Design review of a minibinder against a transcriptional accessory protein

The target is a transcriptional accessory protein from the Bacteroidota/Chlorobiota group, and the sequence used may be one domain of it. Its site consists of several beta strands and neighbouring loops, including a long stretch near the C-terminus.

Target sequence: MADQNNKGKQQGQINIELDENTAQGIYSNLAIINHSQSEFVVDFVSVMPGVPKSKVKSRIVLTPQHAKRFLKALHDNVSRFEKANGEIKDYKQPTLPINFGPTGEA

Starting binder sequence: GEVRIYALLVRVGEDQFLLTLTIIDEQGNITLVPTDPMSEEQIEQVYDLLIERARGNEPYIRALRRSMRRVLARIRQ

Backbone model:
């Protein structure tokens, strides 16, 4: 017991803890991504059939610089996955001229 | 007052649709809502969530309601 106390103070170690509730994770099938001049906001949502009201389960706020770094890291991780497992099947979205136009109303 | 919403809707199964919304508010702030494949019911829930988030912003809510009506009409063709 005493020797474990000495570990955390000797080096510039970063201790990252994952509590039990967070370790379970969140299933998400929808991300809402928006930005302003100073921040990016990503809301992770789970939209389940038969549940009358969906909730934002997690809101992540990133600086623009961090959002850019996150994008690169995620891209690199997906690329490694595809090299090992084959290309992730993706649906081609045809160019649909669906423009609902200005929908604000007087 | 002008809010613009662009929707791309792709049917990928019997009751499975891929919806991507791009929402540009009056200040030019952009919100992207890319969904996983979802049923018509789930798409309605997406719009309900967006409308709730827009509480107090009537031009935004009106834009969302119009977008919802048009997307659901397209699904039901």
């Amino acid at each position: 017991m005493a020797d474990q106390n000495n570990k955390g103070k000797q080096q510039g170690q970063i201790n990252i803890e994952l509590d039990e509730n967070t370790a379970q994770g969140i299933y998400s099938n929808l991300a809402i991504i928006n930005h302003s001049q100073s921040e990016f906001v990503v809301d992770f949502v789970s939209v389940m059939p038969g549940v009358p009201k969906s909730k934002v389960k997690s809101r992540i706020v990133l600086t623009p610089q961090h959002a850019k770094r996150f994008l690169k890291a995620l891209h690199d991780n997906v690329s490694r996955f595809e090299k090992a497992n084959g290309e992730i099947k993706d649906y081609k979205q045809p160019t649909l001229p669906i423009n609902f136009g200005p929908t604000g109303e007087a | 007052g002008e809010v613009r919403i662009y929707a791309l809707l792709v049917r990928v199964g019997e009751d499975q649709f891929l919806l991507t919304l791009t929402i540009i508010d009056e200040q030019g702030n952009i919100t992207l809502v890319p969904t996983d494949p979802m049923s018509e019911e789930q798409i309605e829930q997406v719009y309900d969530l967006l409308i709730e988030r827009a509480r107090g912003n009537e031009p935004y809510i009106r834009a969302l309601r119009r977008s919802m009506r048009r997307v659901l009409a397209r699904i039901r063709q």

The 77-residue binder pairs its third strand with the target strand around Ile33. Its first helix lies across the target's Leu30, Ile32, Val45 and Val47, while its first two strands and second helix meet the target loop from Tyr91 to Phe100. All structures and binding effects here are model predictions, so experiments could tell a different story. Each candidate is made from the best design so far, called the template, and compared with it. Mutations are always in the binder.

The first candidate has glycine in place of Pro37, and predicted binding is reduced. The proline sits in the loop between the third strand and first helix, only grazing the target's Tyr91. With glycine, the binder cannot be placed reliably. So little direct contact is at stake that added loop flexibility is a likelier cause.

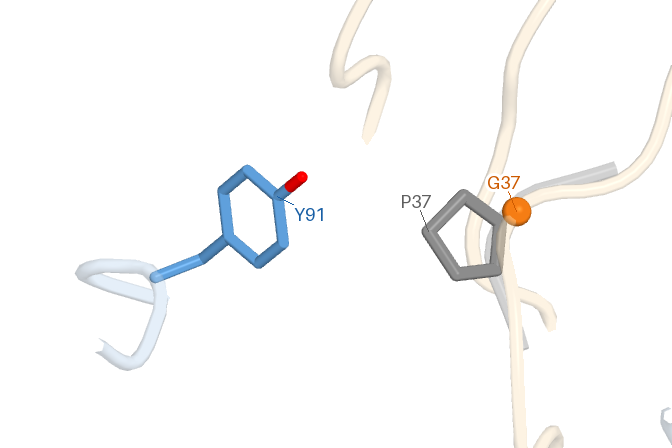
Glycine in place of Pro37 near target Tyr91, with the old side chain gray, the new residue orange and target residues blue. In every panel, a dashed line is a polar contact in that particular model; some don't hold up in repeat predictions, and the text doesn't count them.

Tyrosine in place of Arg70, in the second helix, is predicted to be neutral. The arginine rests against the target's Phe100 and hydrogen bonds to its backbone, whereas tyrosine keeps only the packing. The binder's third strand gains contacts with the target's Leu30 and Ala31, but there is no net advantage and the mutation is not kept.

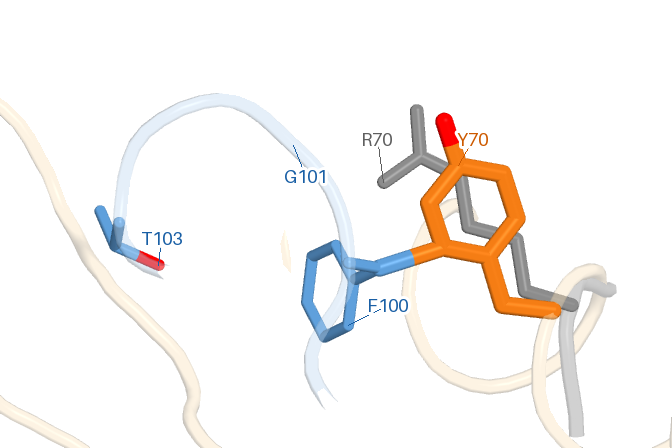
Tyrosine in place of Arg70, with target Phe100, Gly101 and Thr103.

With asparagine in place of Arg70, predicted binding is also essentially unchanged. The shorter side chain leaves the target's Phe100 to touch and hydrogen bond with neighbouring Asn99. This part of the target loop seems to accept quite different partners without favoring one.

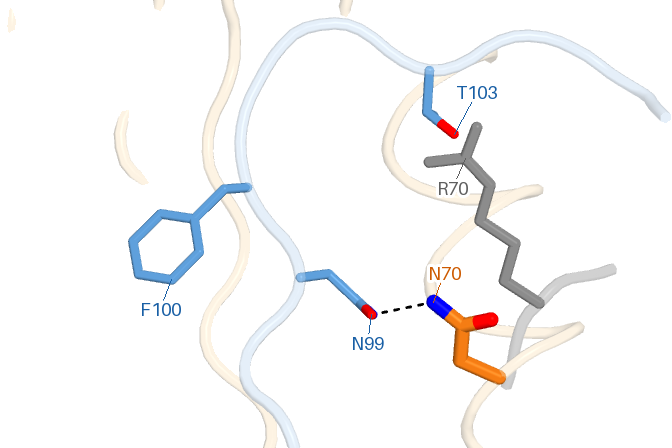
Asparagine in place of Arg70, with target Asn99, Phe100 and Thr103.

Proline in place of Leu50 is predicted to be strongly deleterious. The leucine makes only glancing contact with the target's Ile32, yet the candidate has no dependable binding arrangement. Proline lacks the backbone NH that a helix uses for hydrogen bonding, so it probably distorts the first helix, which supplies much of the interface.

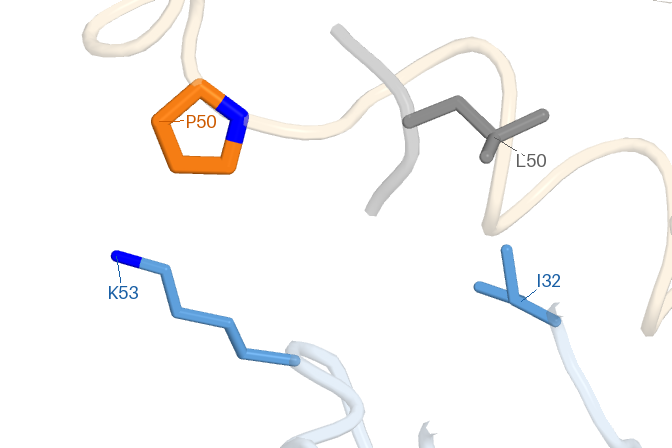
Proline in place of Leu50, overlaid on the template's pose, with target Ile32 and Lys53.

With valine in place of Pro34, the modelled interaction gets much stronger. Proline in this third-strand position only brushes the target's Leu30 and Ala31, while valine forms a backbone hydrogen bond with Ala31. Valine has a free backbone NH and a branched side chain well suited to strands, so the gain plausibly comes from better pairing between the two proteins. This candidate becomes the template.

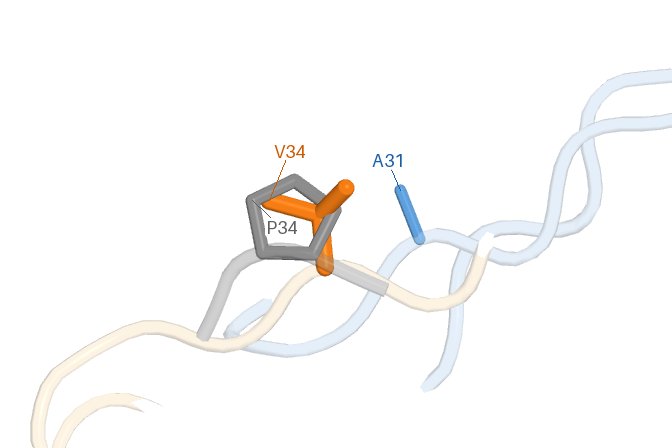
Valine in place of Pro34, beside target Ala31.

Histidine in place of Leu8, in the first strand, leaves predicted binding about the same. The leucine lies at the fringe of the target's Gln93, Ile98 and Asn99. Histidine settles against the target's Pro94, but the binder's Arg74 loses contact with the target's Ile98. These changes may offset each other, and Leu8 stays.

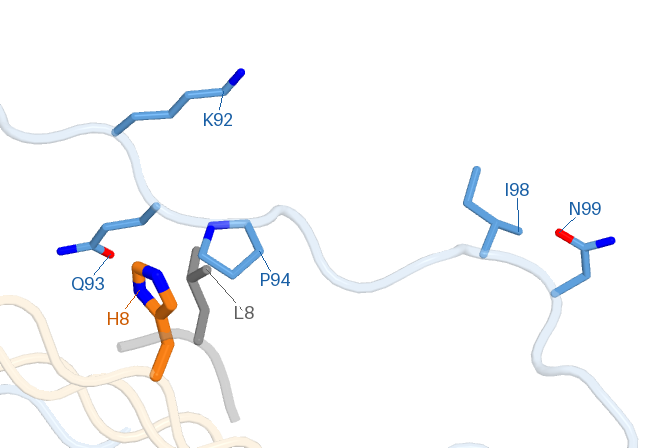
Histidine in place of Leu8, with target Lys92, Gln93, Pro94, Ile98 and Asn99.

Asparagine in place of Leu32 is predicted to be beneficial. Both residues make the same backbone hydrogen bond from the third strand to the target's Ile33, so the contacts do not explain the gain. Possibly a compact polar side chain is more comfortable where leucine finds no steady packing against the target. Asn32 joins Val34 in the template.

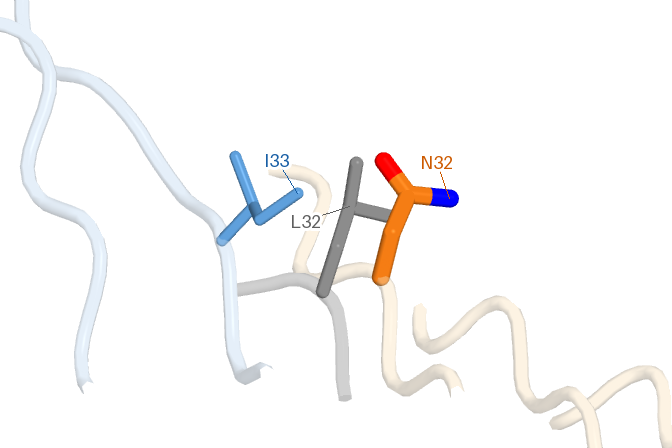
Asparagine in place of Leu32, beside target Ile33.

The next candidate combines aspartate in place of Asn32 with glycine in place of Asp36, and predicted binding is effectively unchanged. Binder position 32 keeps its backbone bond to the target's Ile33. In the loop, Gly36 keeps the backbone bond to the target's Asn29 but gives up the packing that aspartate made there. The pair may be tolerated because the main-chain links survive. Neither mutation is carried forward.

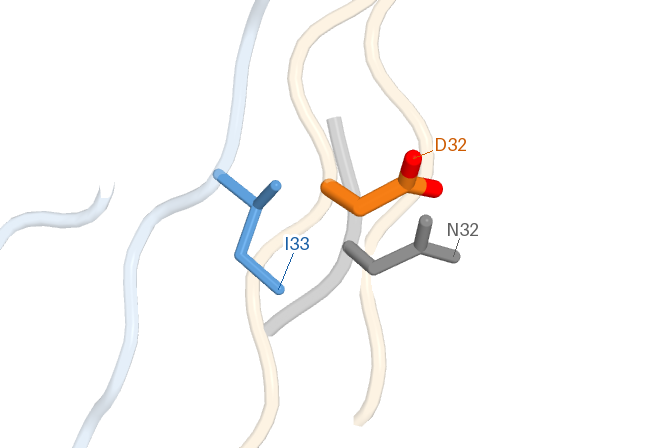
Aspartate in place of Asn32, beside target Ile33.

With valine in place of Ser67, in the second helix, the modelled interaction is about as strong as before. Valine turns a marginal contact with the target's Phe100 into nonpolar packing, and the binder's Pro37 comes to rest on the target's Tyr91. The extra contacts bring no evident benefit, so the template keeps its serine.

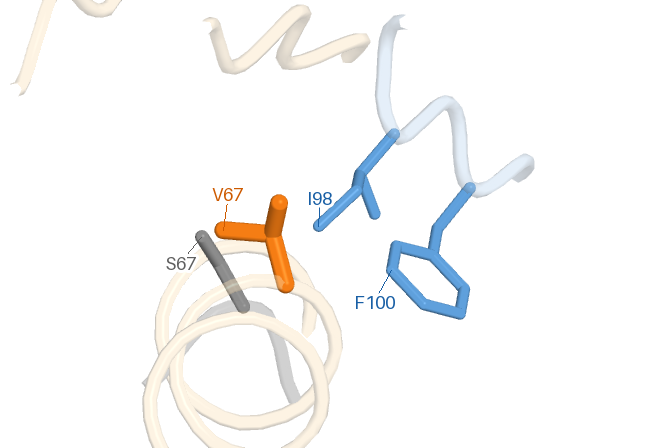
Valine in place of Ser67, with target Ile98 and Phe100.

Isoleucine in place of Val34 is predicted to be neutral. It preserves the backbone bond to the target's Ala31 and adds packing against that residue, while the binder's Ala7 and Leu8 pick up contacts with the target's Ile98 and Thr95, respectively. This fits the idea that position 34 matters more for strand pairing than for side-chain bulk. Valine is retained.

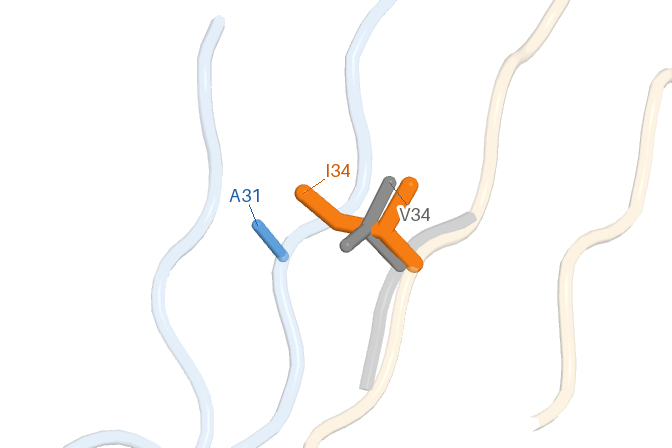
Isoleucine in place of Val34, beside target Ala31.

When tryptophan in place of Val33 is paired with histidine in place of Thr35, predicted binding is greatly reduced. Valine lies against the target's Ile32, and tryptophan reaches both that residue and Leu30. Histidine also presses on the target's Leu30, which threonine only skimmed. Meanwhile, the binder's Met38 and Arg53 lose their respective packing with the target's Asn29 and Ile32. Larger rings on the third strand may crowd the adjoining loop and helix, though the effect cannot be assigned to either mutation alone.

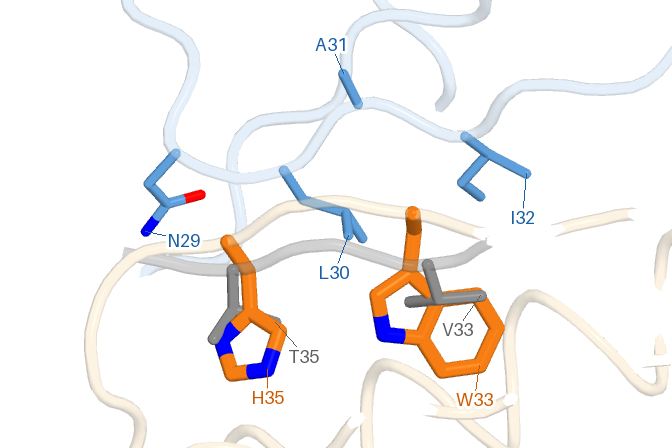
Tryptophan in place of Val33 and histidine in place of Thr35, with target Asn29, Leu30, Ala31 and Ile32.

With serine in place of Thr35 and phenylalanine in place of Pro37, predicted binding is improved. Serine, like threonine, has little contact with the target's Asn29 and Leu30. Phenylalanine lies against the target's Tyr91, where the template's proline has no consistent contact. The binder's Val33 and Met38 both gain packing with the target's Leu30, although Arg70 loses its packing with the target's Phe100. The meeting of two aromatic rings is a plausible contributor, but neither mutation is tested alone. Both enter the template.

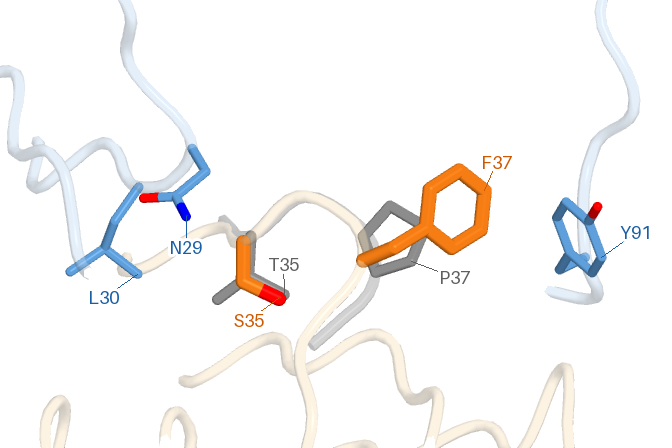
Serine in place of Thr35 and phenylalanine in place of Pro37, with target Asn29, Leu30 and Tyr91.

Tryptophan in place of Arg53 makes the modelled interaction much weaker. From the first helix, arginine leans on the target's Ile32 and forms a salt bridge with its Asp43, despite the like charge of the target's Arg59 nearby. The tryptophan candidate has no well-defined position on the target. Loss of the charge pair, the bulk of a rigid ring, or both could be responsible.

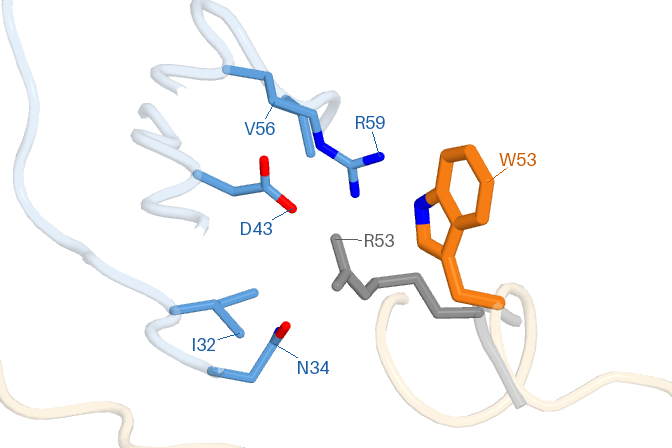
Tryptophan in place of Arg53, overlaid on the template's pose, with target Ile32, Asn34, Asp43, Val56 and Arg59.

Lysine in place of Leu50 is predicted to be highly deleterious. As with proline, replacing a leucine that scarcely reaches the target's Ile32 leaves the complex uncertain. Lysine is comfortable in helices, so helix breaking cannot readily explain both results. Leu50 more likely provides nonpolar packing that holds the binder's helix in position.

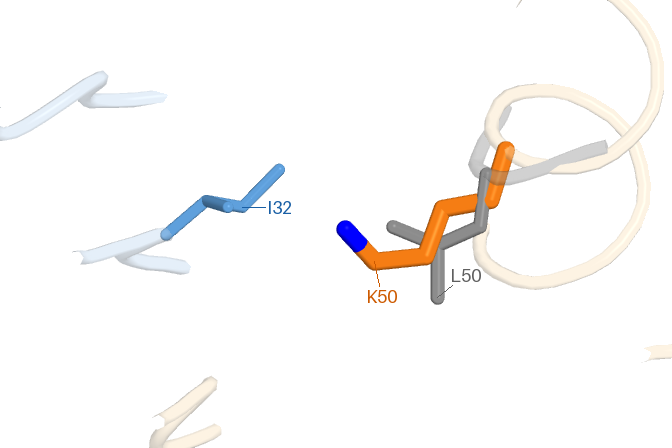
Lysine in place of Leu50, overlaid on the template's pose, with target Ile32.

With arginine in place of Asn32, predicted binding is reduced. The backbone bond to the target's Ile33 persists, and again the contacts offer no explanation. Since leucine and arginine both fare worse than asparagine, and aspartate is tolerated in a double mutation, this position appears to prefer a short polar side chain.

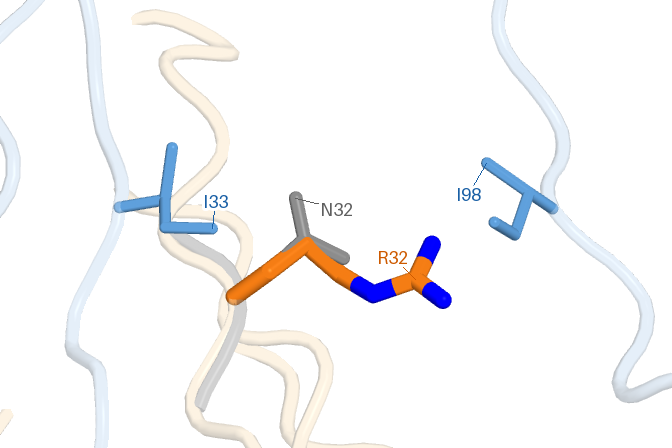
Arginine in place of Asn32, with target Ile33 and Ile98.

Asparagine in place of Thr22, together with arginine in place of Val46, makes the modelled interaction far weaker. Thr22, in the second strand, has no regular contact with the target, while Val46, in the first helix, sits against the target's Leu30. No trustworthy complex emerges for the pair. A long charged side chain on that nonpolar patch is a likely problem, but an effect of Asn22 on the binder's fold cannot be excluded. The template stays as it is.

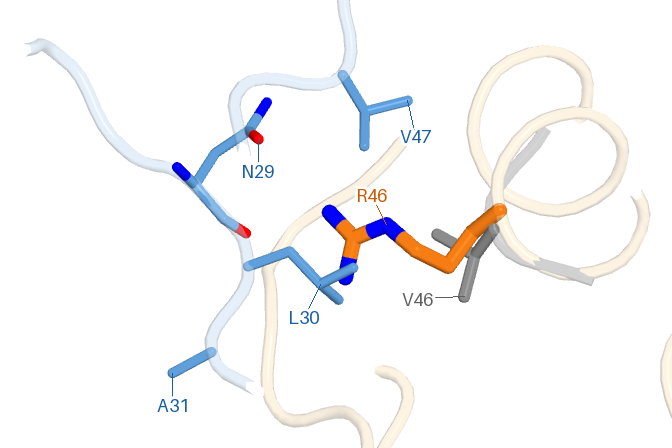
Arginine in place of Val46, overlaid on the template's pose, with target Asn29, Leu30, Ala31 and Val47.

The best design overall has asparagine in place of Leu32, valine in place of Pro34, serine in place of Thr35 and phenylalanine in place of Pro37. Its predicted binding is greatly improved over the starting design, and its interface is modelled with confidence.

Final binder sequence: GEVRIYALLVRVGEDQFLLTLTIIDEQGNITNVVSDFMSEEQIEQVYDLLIERARGNEPYIRALRRSMRRVLARIRQ

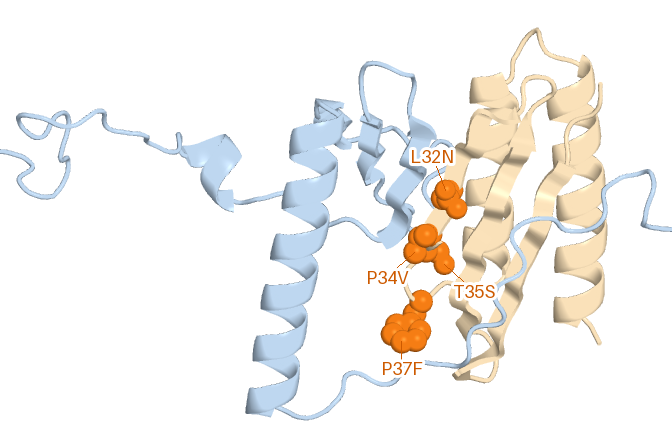
The final complex, with the target pale blue, the binder pale orange and the side chains that differ from the start shown as orange spheres.

The predictions favor a binder that pairs with the target's strand, making backbone hydrogen bonds from binder positions 32, 34 and 36 to the target's Ile33, Ala31 and Asn29. Position 34 does well with valine or isoleucine, and position 32 with a short polar residue. Compact side chains at 33 and 35 are favored over a pair of large rings. Phenylalanine at 37, tested only alongside Ser35, joins the binder's Val10, Val12 and Leu18 around the target's Tyr91.

Beside the paired strands, the favored design covers the target's Leu30, Ile32, Val45 and Val47 with its own nonpolar Val33, Met38, Val46 and Leu49. It keeps leucine at 50 and an arginine at 53 that reaches the target's Asp43. The binder's Glu41, Gln42 and Gln45 hydrogen bond to the backbone of the target loop from Val47 to Val51, although no candidate tests them. The mutations tried at binder positions 8, 67 and 70 make little predicted difference. The predictions argue against proline in the pairing strand or within the first helix, glycine at 37, arginine at 32, lysine at 50, tryptophan at 53 and, less certainly, arginine at 46.